The starting design is a 118-residue nanobody lying against the β-strands of a HEPN domain-containing protein from Oxalobacteraceae. All structures and binding outcomes here come from computational prediction, not from measurement.

Target: MQSHYETYKGWSVSVQVSAHLSCIDIDRELPDYMPRVYVTEHFPGGFRDREVIDGHSYPTTEACIAHGLQTAREYIDRQTGEKKPTKH

Starting nanobody: QVQLQESGGGLVQAGGSLRLSCAASGYTISNKPMGWYRQAPGKEREFVAAILRFGFIVYADSVKGRFTISRDNAKNTVYLQMNSLKPEDTAVYYCAAAEGVDSDYQYWGQGTQVTVSS

Modelled complex:
Amino acid sequence: MQSHYETYKGWSVSVQVSAHLSCIDIDRELPDYMPRVYVTEHFPGGFRDREVIDGHSYPTTEACIAHGLQTAREYIDRQTGEKKPTKH
Amino acid sequence: QVQLQESGGGLVQAGGSLRLSCAASGYTISNKPMGWYRQAPGKEREFVAAILRFGFIVYADSVKGRFTISRDNAKNTVYLQMNSLKPEDTAVYYCAAAEGVDSDYQYWGQGTQVTVSS
């Protein structure tokens, strides 16, 4: 089981790798990894649970987790209204 | 009809332990965010602990190392084991569940009182 947890701007980010055969083609079956991504916003009055769709598959579990985390962080940035710092 | 029922609260001496239970009906808790919150008189409700998807767990800093959240999917019940209790842990403890993915609402229990005497 490959899973990853982190906190980002006070939100909980939960990512799990879902293994999936890419296809039954004429050559071979290769595992594709898709991230299952959930973010949880915490506040004194409760919490909100959101599924964040990445929509892509990746050739390794490490890449799957890394991209799932990136997708979650971008979602959280949009919800908080923060922009990435610009270069000076 | 979704109901969350807390139990296990009571009066305990400082340094003691209590185990809270949150039994759910009409709602399957498996692999869904479940949380414990508490509210002392005159204070706003605060986060205590949550058990999230894929088994990840979050604690408020004030309870880390003393409280343990767990889940029994077969009994559809979430637990909060509270050890090394302090008077400042005195509060009504509430169980909460997300209404659904992408919902702005939560289901709440009625609360159970925990009182820690010095």
């Amino acid at each position: 089981m490959q899973s990853h947890y982190e906190t980002y701007k006070g939100w909980s980010v939960s990512v799990q790798v879902s293994a999936h055969l890419s296809c039954i083609d004429i050559d071979r079956e290769l595992p594709d990894y898709m991230p299952r991504v959930y973010v949880t916003e915490h506040f004194p009055g409760g919490f909100r649970d959101r599924e964040v769709i990445d929509g892509h598959s990746y050739p390794t579990t490490e890449a799957c987790i890394a991209h799932g985390l990136q997708t979650a962080r971008e979602y959280i940035d949009r919800q908080t209204g923060e922009k990435k710092p610009t270069k000076h | 009809q979704v109901q969350l029922q807390e139990s296990g609260g009571g009066l305990v001496q400082a340094g003691g332990s209590l185990r809270l239970s949150c039994a759910a009906s009409g709602y399957t808790i498996s692999n869904k965010p479940m949380g414990w919150y508490r509210q002392a008189p005159g204070k706003e409700r605060e986060f205590v602990a949550a058990i999230l998807r894929f088994g990840f767990i979050v604690y408020a800093d004030s309870v880390k190392g003393r409280f343990t959240i767990s889940r029994d999917n077969a009994k559809n019940t979430v637990y909060l084991q509270m050890n090394s209790l302090k008077p400042e842990d005195t509060a009504v403890y509430y169980c909460a569940a997300a209404e659904g993915v992408d919902s702005d609402y939560q289901y709440w229990g009625q609360g159970t009182q925990v009182t820690v005497s010095s």

Residues are numbered sequentially along each chain, without an antibody numbering scheme. In CDR2, F54 covers target S14, V15, Q16, R36 and Y38, F56 lies across target S3, H4, Y5 and S14, and R53 forms a salt bridge with target D49. CDR3 follows the target strand from F47 to E51, with binder D102 pairing backbone to backbone with target D49 and binder D104 bridging to target R48 and R50. The binder's P33 and Y37 rest against target F47. Each variant is compared with the baseline, the best design up to that point.

## Variant 1: positions 50 and 106

With A50→Q + Q106→H, predicted affinity is much lower. In the baseline, CDR2's A50 only grazes target H42, and CDR3's Q106 hydrogen-bonds to the backbone of target F47. Glutamine may crowd the first site, or histidine may miss that bond, but the variant cannot be placed reliably enough to tell.

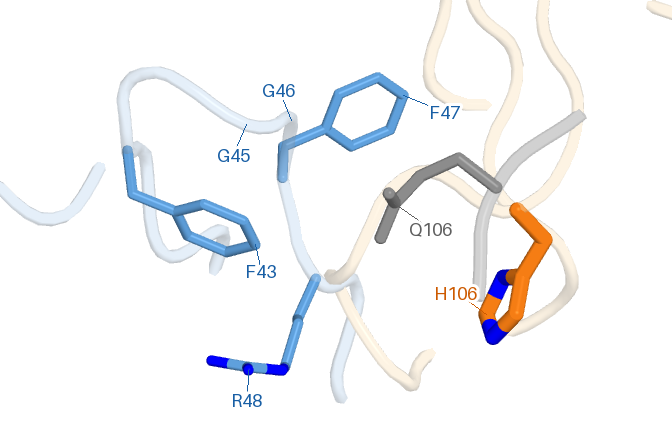
Q106→H laid onto the earlier pose near target G46, F47 and R48, with old side chains gray, new ones orange and target residues blue. The close-ups each come from a single predicted structure, whose polar contacts are dashed; a bond that most other predictions lack is treated as absent in the text.

## Variant 2: positions 58 and 102

V58→E + D102→N is predicted to bind better and becomes the baseline. In CDR2, valine simply rests on target Y5, whereas glutamate keeps that contact and hydrogen-bonds to target Y5, S12 and H42. In CDR3, asparagine reproduces the aspartate's contacts with target D49, R50 and E51, while binder A98 slips off target F47. A carboxylate among polar side chains is the likelier source of the gain, though neither substitution is tested alone.

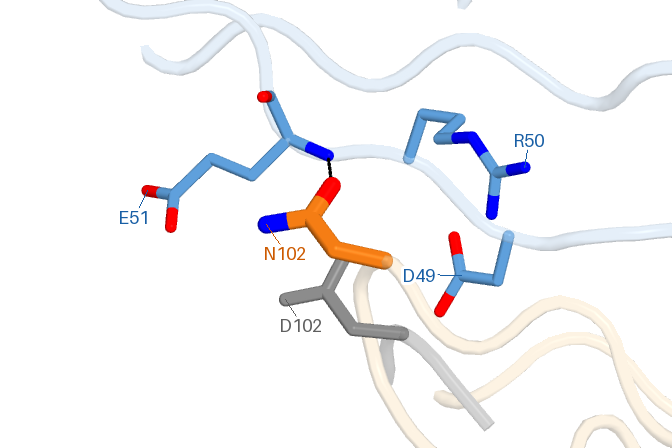
D102→N beside target D49, R50 and E51.

## Variant 3: positions 54, 56, 96 and 103

Computed binding goes down sharply with F54→I + F56→M + A96→Y + S103→Y. Both CDR2 rings leave the strands around target S14, while tyrosines replace small CDR3 residues beside target F47 and R50. Lost coverage and crowding are both plausible, but no dependable pose emerges.

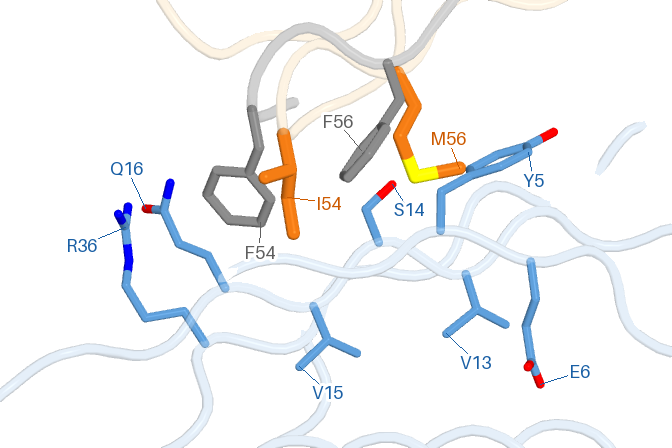
F54→I + F56→M overlaid on the earlier pose, near target Y5, S14, Q16 and R36.

## Variant 4: positions 101 and 106

V101→N + Q106→L, both in CDR3, is expected to enhance affinity, and both are carried forward. N101 trades valine's packing against target R50 and E51 for a hydrogen bond to E51. L106 gives up glutamine's backbone hydrogen bond but covers target G46 as well as F47, and binder A98 regains target F47. A glycine beside an aromatic ring should suit a nonpolar partner, although the credit cannot be divided.

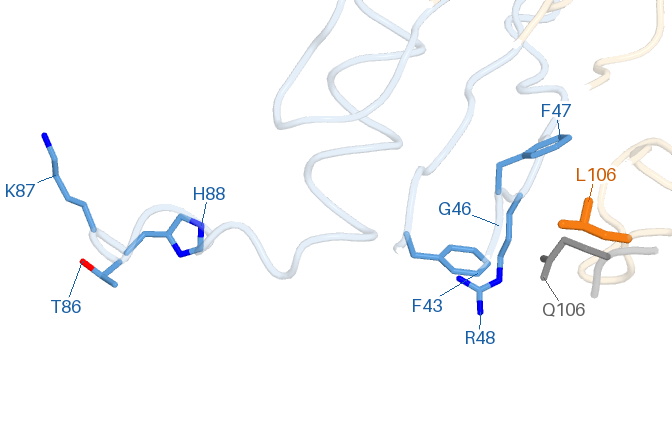
Q106→L beside target F43, G46, F47 and R48.

## Variant 5: positions 98, 101, 102 and 106

For A98→I + N101→V + N102→D + L106→I, predicted affinity is lower. Within CDR3, I98 extends from target F47 to R48 and D49, V101 lies against target Y38, R50 and E51, and D102 adds a bond to the target's E51 backbone. I106 keeps target G46 but loses F47. That loss, or restoring a negative charge near the target's acidic residues, may outweigh the added contacts.

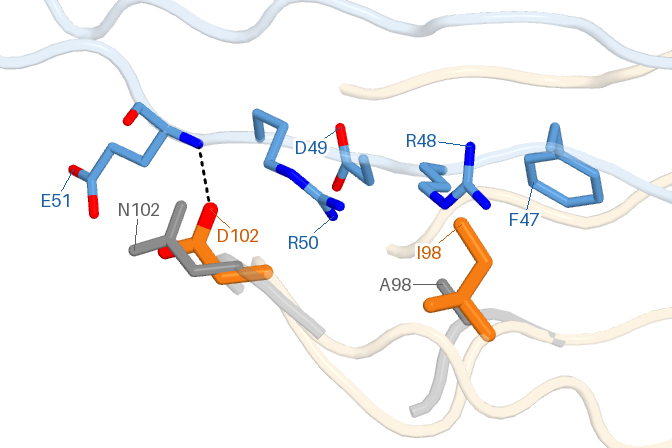
N102→D + A98→I along target F47 to E51.

## Variant 6: positions 52, 56, 101 and 106

L52→I + F56→L + N101→G + L106→F is predicted to bind far worse. CDR2 loses the ring over target Y5 and changes shape at neighbouring position 52. CDR3 loses the side chain bonded to target E51 and gains bulk near target F47. The placement is too uncertain to say which matters.

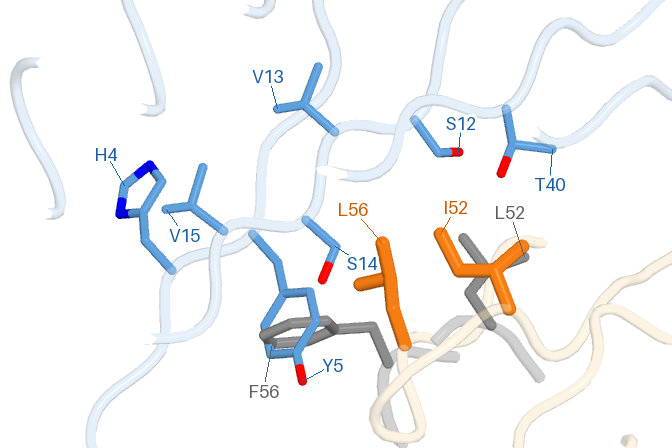
F56→L + L52→I near target H4, Y5, S14 and T40.

## Variant 7: positions 33 and 54

With P33→L + F54→L, computed binding goes down a long way. In CDR1, L33 keeps proline's contacts with target F47 and D49 and adds T40. In CDR2, L54 retains the ring's partners except target R36. Elsewhere, the binder's own F47 meets target H42, and binder L52 meets target Y5. These modest shifts do not explain so large a drop.

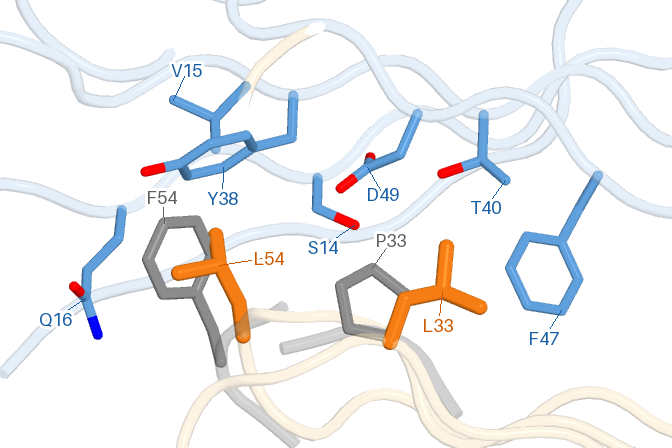
F54→L + P33→L with target S14, Q16, Y38, T40 and F47.

## Variant 8: positions 58 and 98

E58→I + A98→H is expected to reduce affinity greatly. Isoleucine still touches target Y5 but cannot make glutamate's hydrogen bonds to target Y5, S12 and H42. H98 spreads from target F47 to R48 and D49, bonding to the D49 backbone. The lost polar network is a reasonable suspect, though histidine may also be too bulky here.

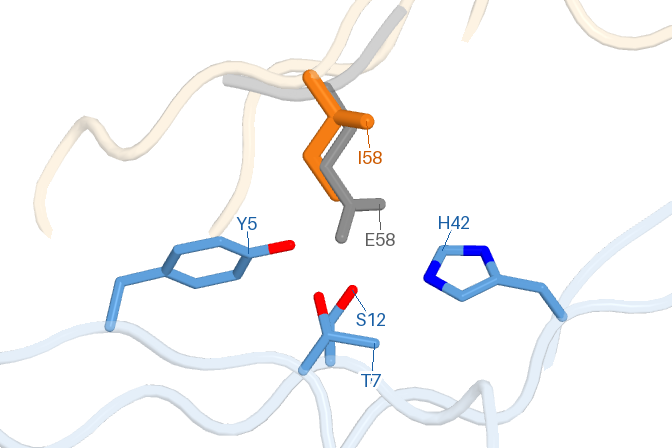
E58→I among target Y5, T7, S12 and H42.

## Variant 9: positions 33, 54, 98 and 101

Predicted affinity is higher with P33→L + F54→L + A98→S + N101→V, and all four enter the baseline. L33 now spans target T40, F47, R48 and D49, while L54 again gives up target R36. S98 eases away from target F47, and V101 exchanges asparagine's hydrogen bond for packing against target Y38, D49, R50 and E51. Binder F47, A50 and L52 pick up target H42, F47 and Y5, respectively.

The two leucines fared badly in variant 7, on the same baseline, so the CDR3 substitutions, singly or together, make the difference. Perhaps serine accommodates L33 while valine seats the loop more broadly. Valine is no guarantee, since variant 5 also carried it.

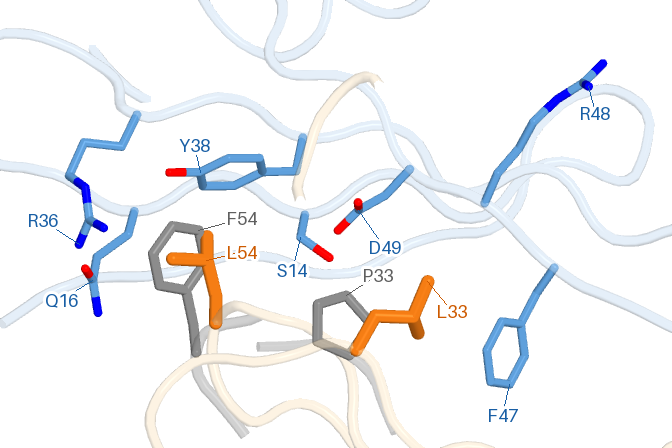
F54→L + P33→L with target Q16, R36, Y38, F47, R48 and D49.

## Variant 10: positions 33, 98, 101 and 106

L33→F + S98→F + V101→F + L106→Q sends computed binding steeply down and leaves the pose unresolved. Three phenylalanines replace smaller residues along target F47 to E51, and the leucine over target G46 and F47 turns polar. Overfilling seems likely, particularly as glutamine at 106 was tolerated in earlier baselines.

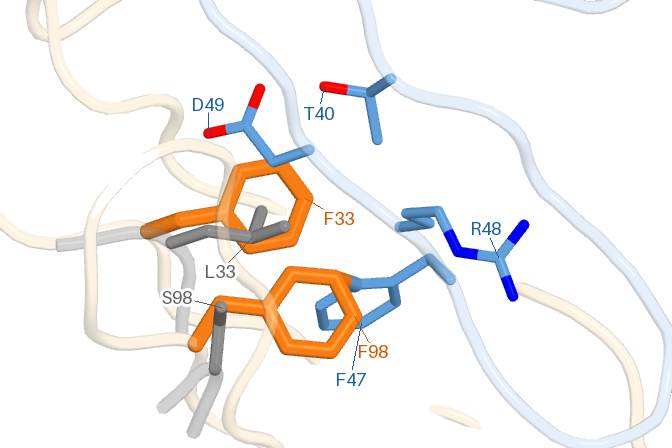
L33→F + S98→F near target T40, F47, R48 and D49.

## Variant 11: positions 33, 54, 101 and 102

The combination L33→E + L54→H + V101→D + N102→Y is predicted to bind much worse. Carboxylates replace nonpolar residues that touched target D49, so repulsion is a plausible cause. The changes over target Y38 and at the backbone-paired position 102 could also contribute, and there is no trustworthy complex to inspect.

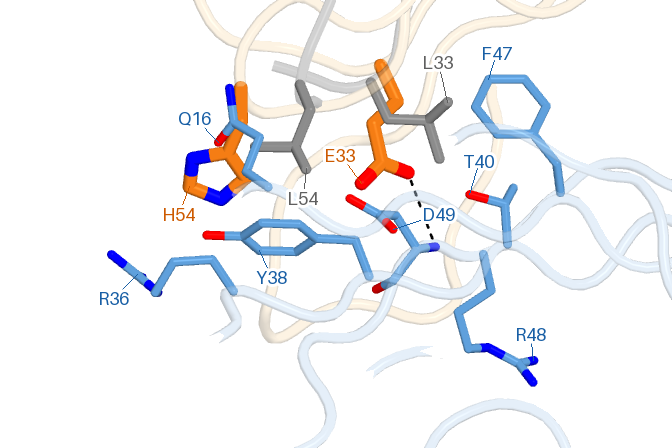
L33→E + L54→H near target Q16, Y38, F47 and D49.

## Variant 12: positions 52 and 102

With L52→V + N102→S, predicted affinity is far lower, and the nanobody finds no convincing position. Valine may be too short to reach target Y5 and T40 as leucine does. Serine could in principle keep the backbone pairing with target D49, but offers less to lay against target R50.

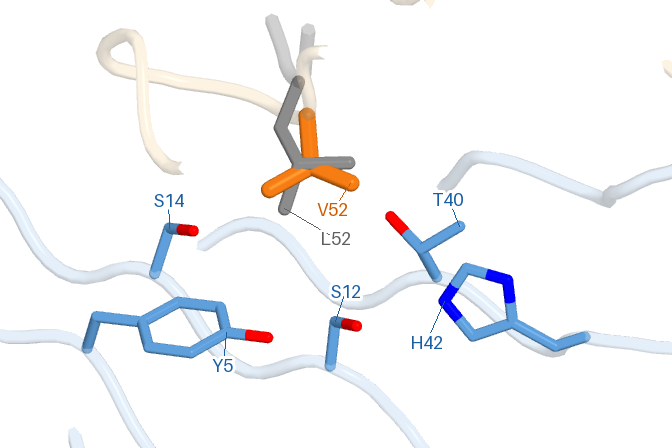
L52→V near target Y5, S12, S14 and T40.

## Variant 13: positions 56, 58, 104 and 106

F56→R + E58→F + D104→L + L106→I is expected to reduce affinity severely. It removes the ring over target Y5, the carboxylate bonded to target Y5, S12 and H42, and the charge pairing with target R48 and R50, and reshapes the contact with target F47. Any of these could account for the unreliable pose.

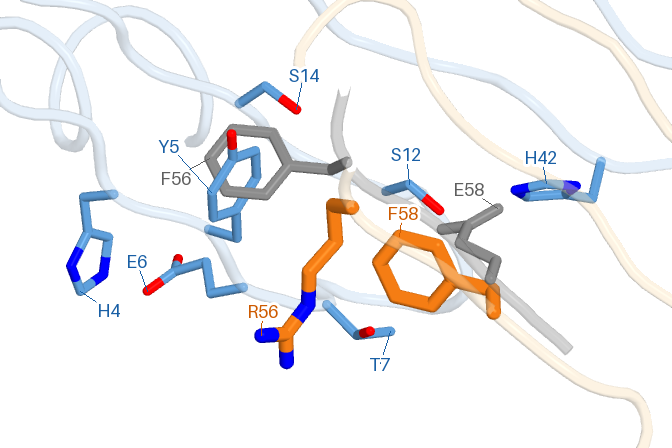
E58→F + F56→R near target H4, Y5, S12 and H42.

## Variant 14: positions 33, 100, 104 and 106

Computed binding goes down markedly for L33→F + G100→A + D104→N + L106→F. F33 gains target H42 but leaves R48 and D49. In CDR3, A100 loses glycine's faint touch on target D49, and F106 matches leucine's contacts. Neutral N104 keeps only a hydrogen bond to target R50, forfeiting the salt bridges. That probably hurts, as may the lost packing at binder A50, L52 and A96.

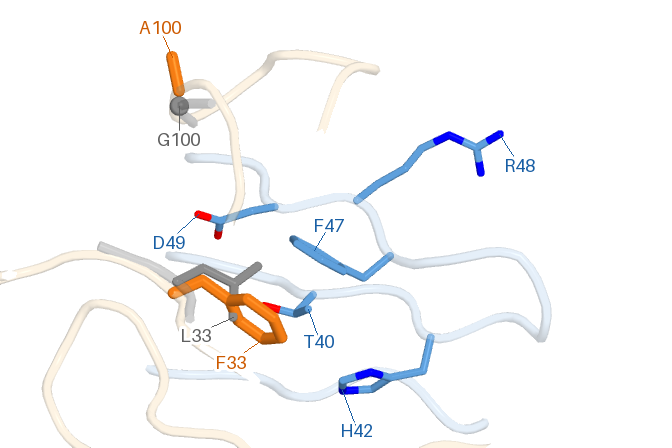
L33→F + G100→A near target T40, H42, F47 and D49.

## Variant 15: positions 58 and 102

E58→K + N102→K is predicted to bind far worse. K58 merely leans on target H42, without glutamate's hydrogen bonds. K102 makes no lasting contact, so its pairing with target D49 is gone, perhaps because nearby target R50 repels lysine. New hydrogen bonds from binder Y37 and S103 apparently do not compensate.

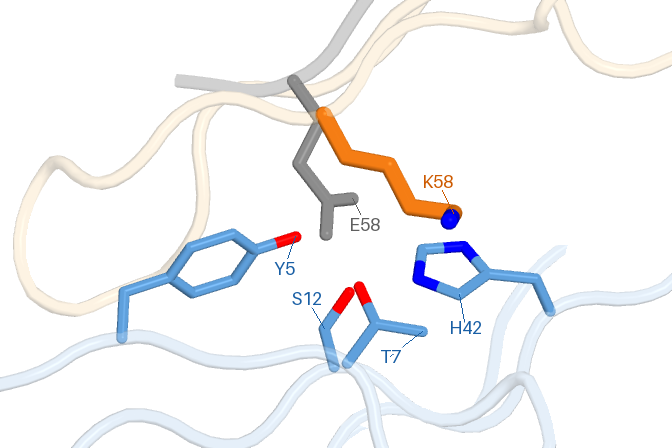
E58→K among target Y5, T7, S12 and H42.

## Variant 16: positions 103 and 106

Predicted affinity is much lower for S103→A + L106→G. A103 makes a backbone hydrogen bond to target R50, which the baseline's serine only brushes. Glycine, however, abandons target G46 and F47, and binder D104 loses its salt bridge to target R48. Removing the leucine probably loosens this end of CDR3.

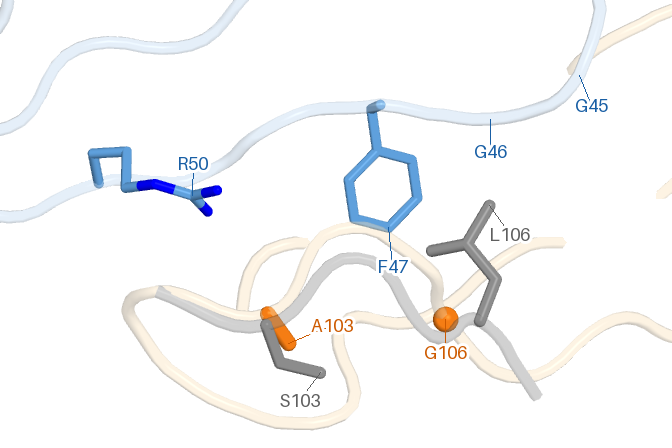
S103→A + L106→G with target G45, G46, F47 and R50.

## Variant 17: positions 52, 53, 54 and 56

L52→E + R53→Q + L54→I + F56→Y, all in CDR2, is expected to reduce affinity substantially. E52 swaps packing on target Y5 and T40 for a hydrogen bond to target S12, while binder E58 loses its bonds to target S12 and H42, suggesting that the carboxylates compete. Q53 reduces the salt bridge with target D49 to a hydrogen bond, and I54 loses target V15 and Y38. Y56 keeps the ring contacts and adds bonds to target S3 and H4, so it looks the least suspect.

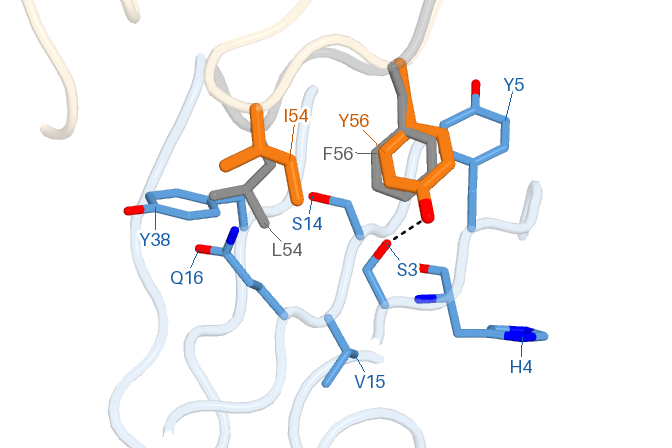
F56→Y + L54→I near target S3, H4, Y5, S14, Q16 and Y38.

## The final design

Variant 9 is the best overall and is predicted to bind far better than the start, with a confidently modelled interface. It carries P33→L + F54→L + V58→E + A98→S + D102→N + Q106→L, with position 101 back at valine.

Final nanobody: QVQLQESGGGLVQAGGSLRLSCAASGYTISNKLMGWYRQAPGKEREFVAAILRLGFIEYADSVKGRFTISRDNAKNTVYLQMNSLKPEDTAVYYCAASEGVNSDYLYWGQGTQVTVSS

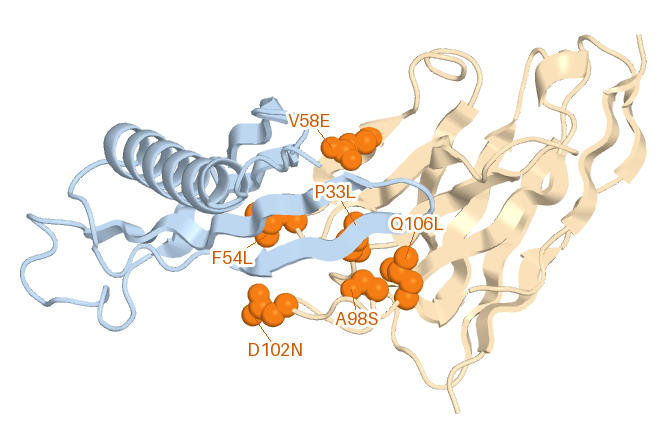
The final complex, with the target pale blue, the binder pale orange and side chains that differ from the start as orange spheres.

## What this target wants

Every substitution was made alongside others, so these preferences are inferred. In CDR2, the predictions favor glutamate at 58 for target Y5, S12 and H42, an aromatic ring at 56, leucine at 52, and arginine at 53 for target D49. Position 54 takes phenylalanine or, in the right company, leucine.

Around target F47, they favor moderate nonpolar bulk: leucine at binder 106, and leucine at 33 when accompanied by serine at 98 and valine at 101. Further along that strand, they favor asparagine at binder 102, preserving the backbone pairing with target D49, and aspartate at 104 facing target R48 and R50.

The predictions argue against large residues at binder 98, phenylalanine at 33, added carboxylates at 33, 52 or 101, lysine at 58 or 102, and glycine at 106. Above all, they favor keeping the polar anchors at 58 and 104, since new contacts elsewhere never make up for their loss in these variants.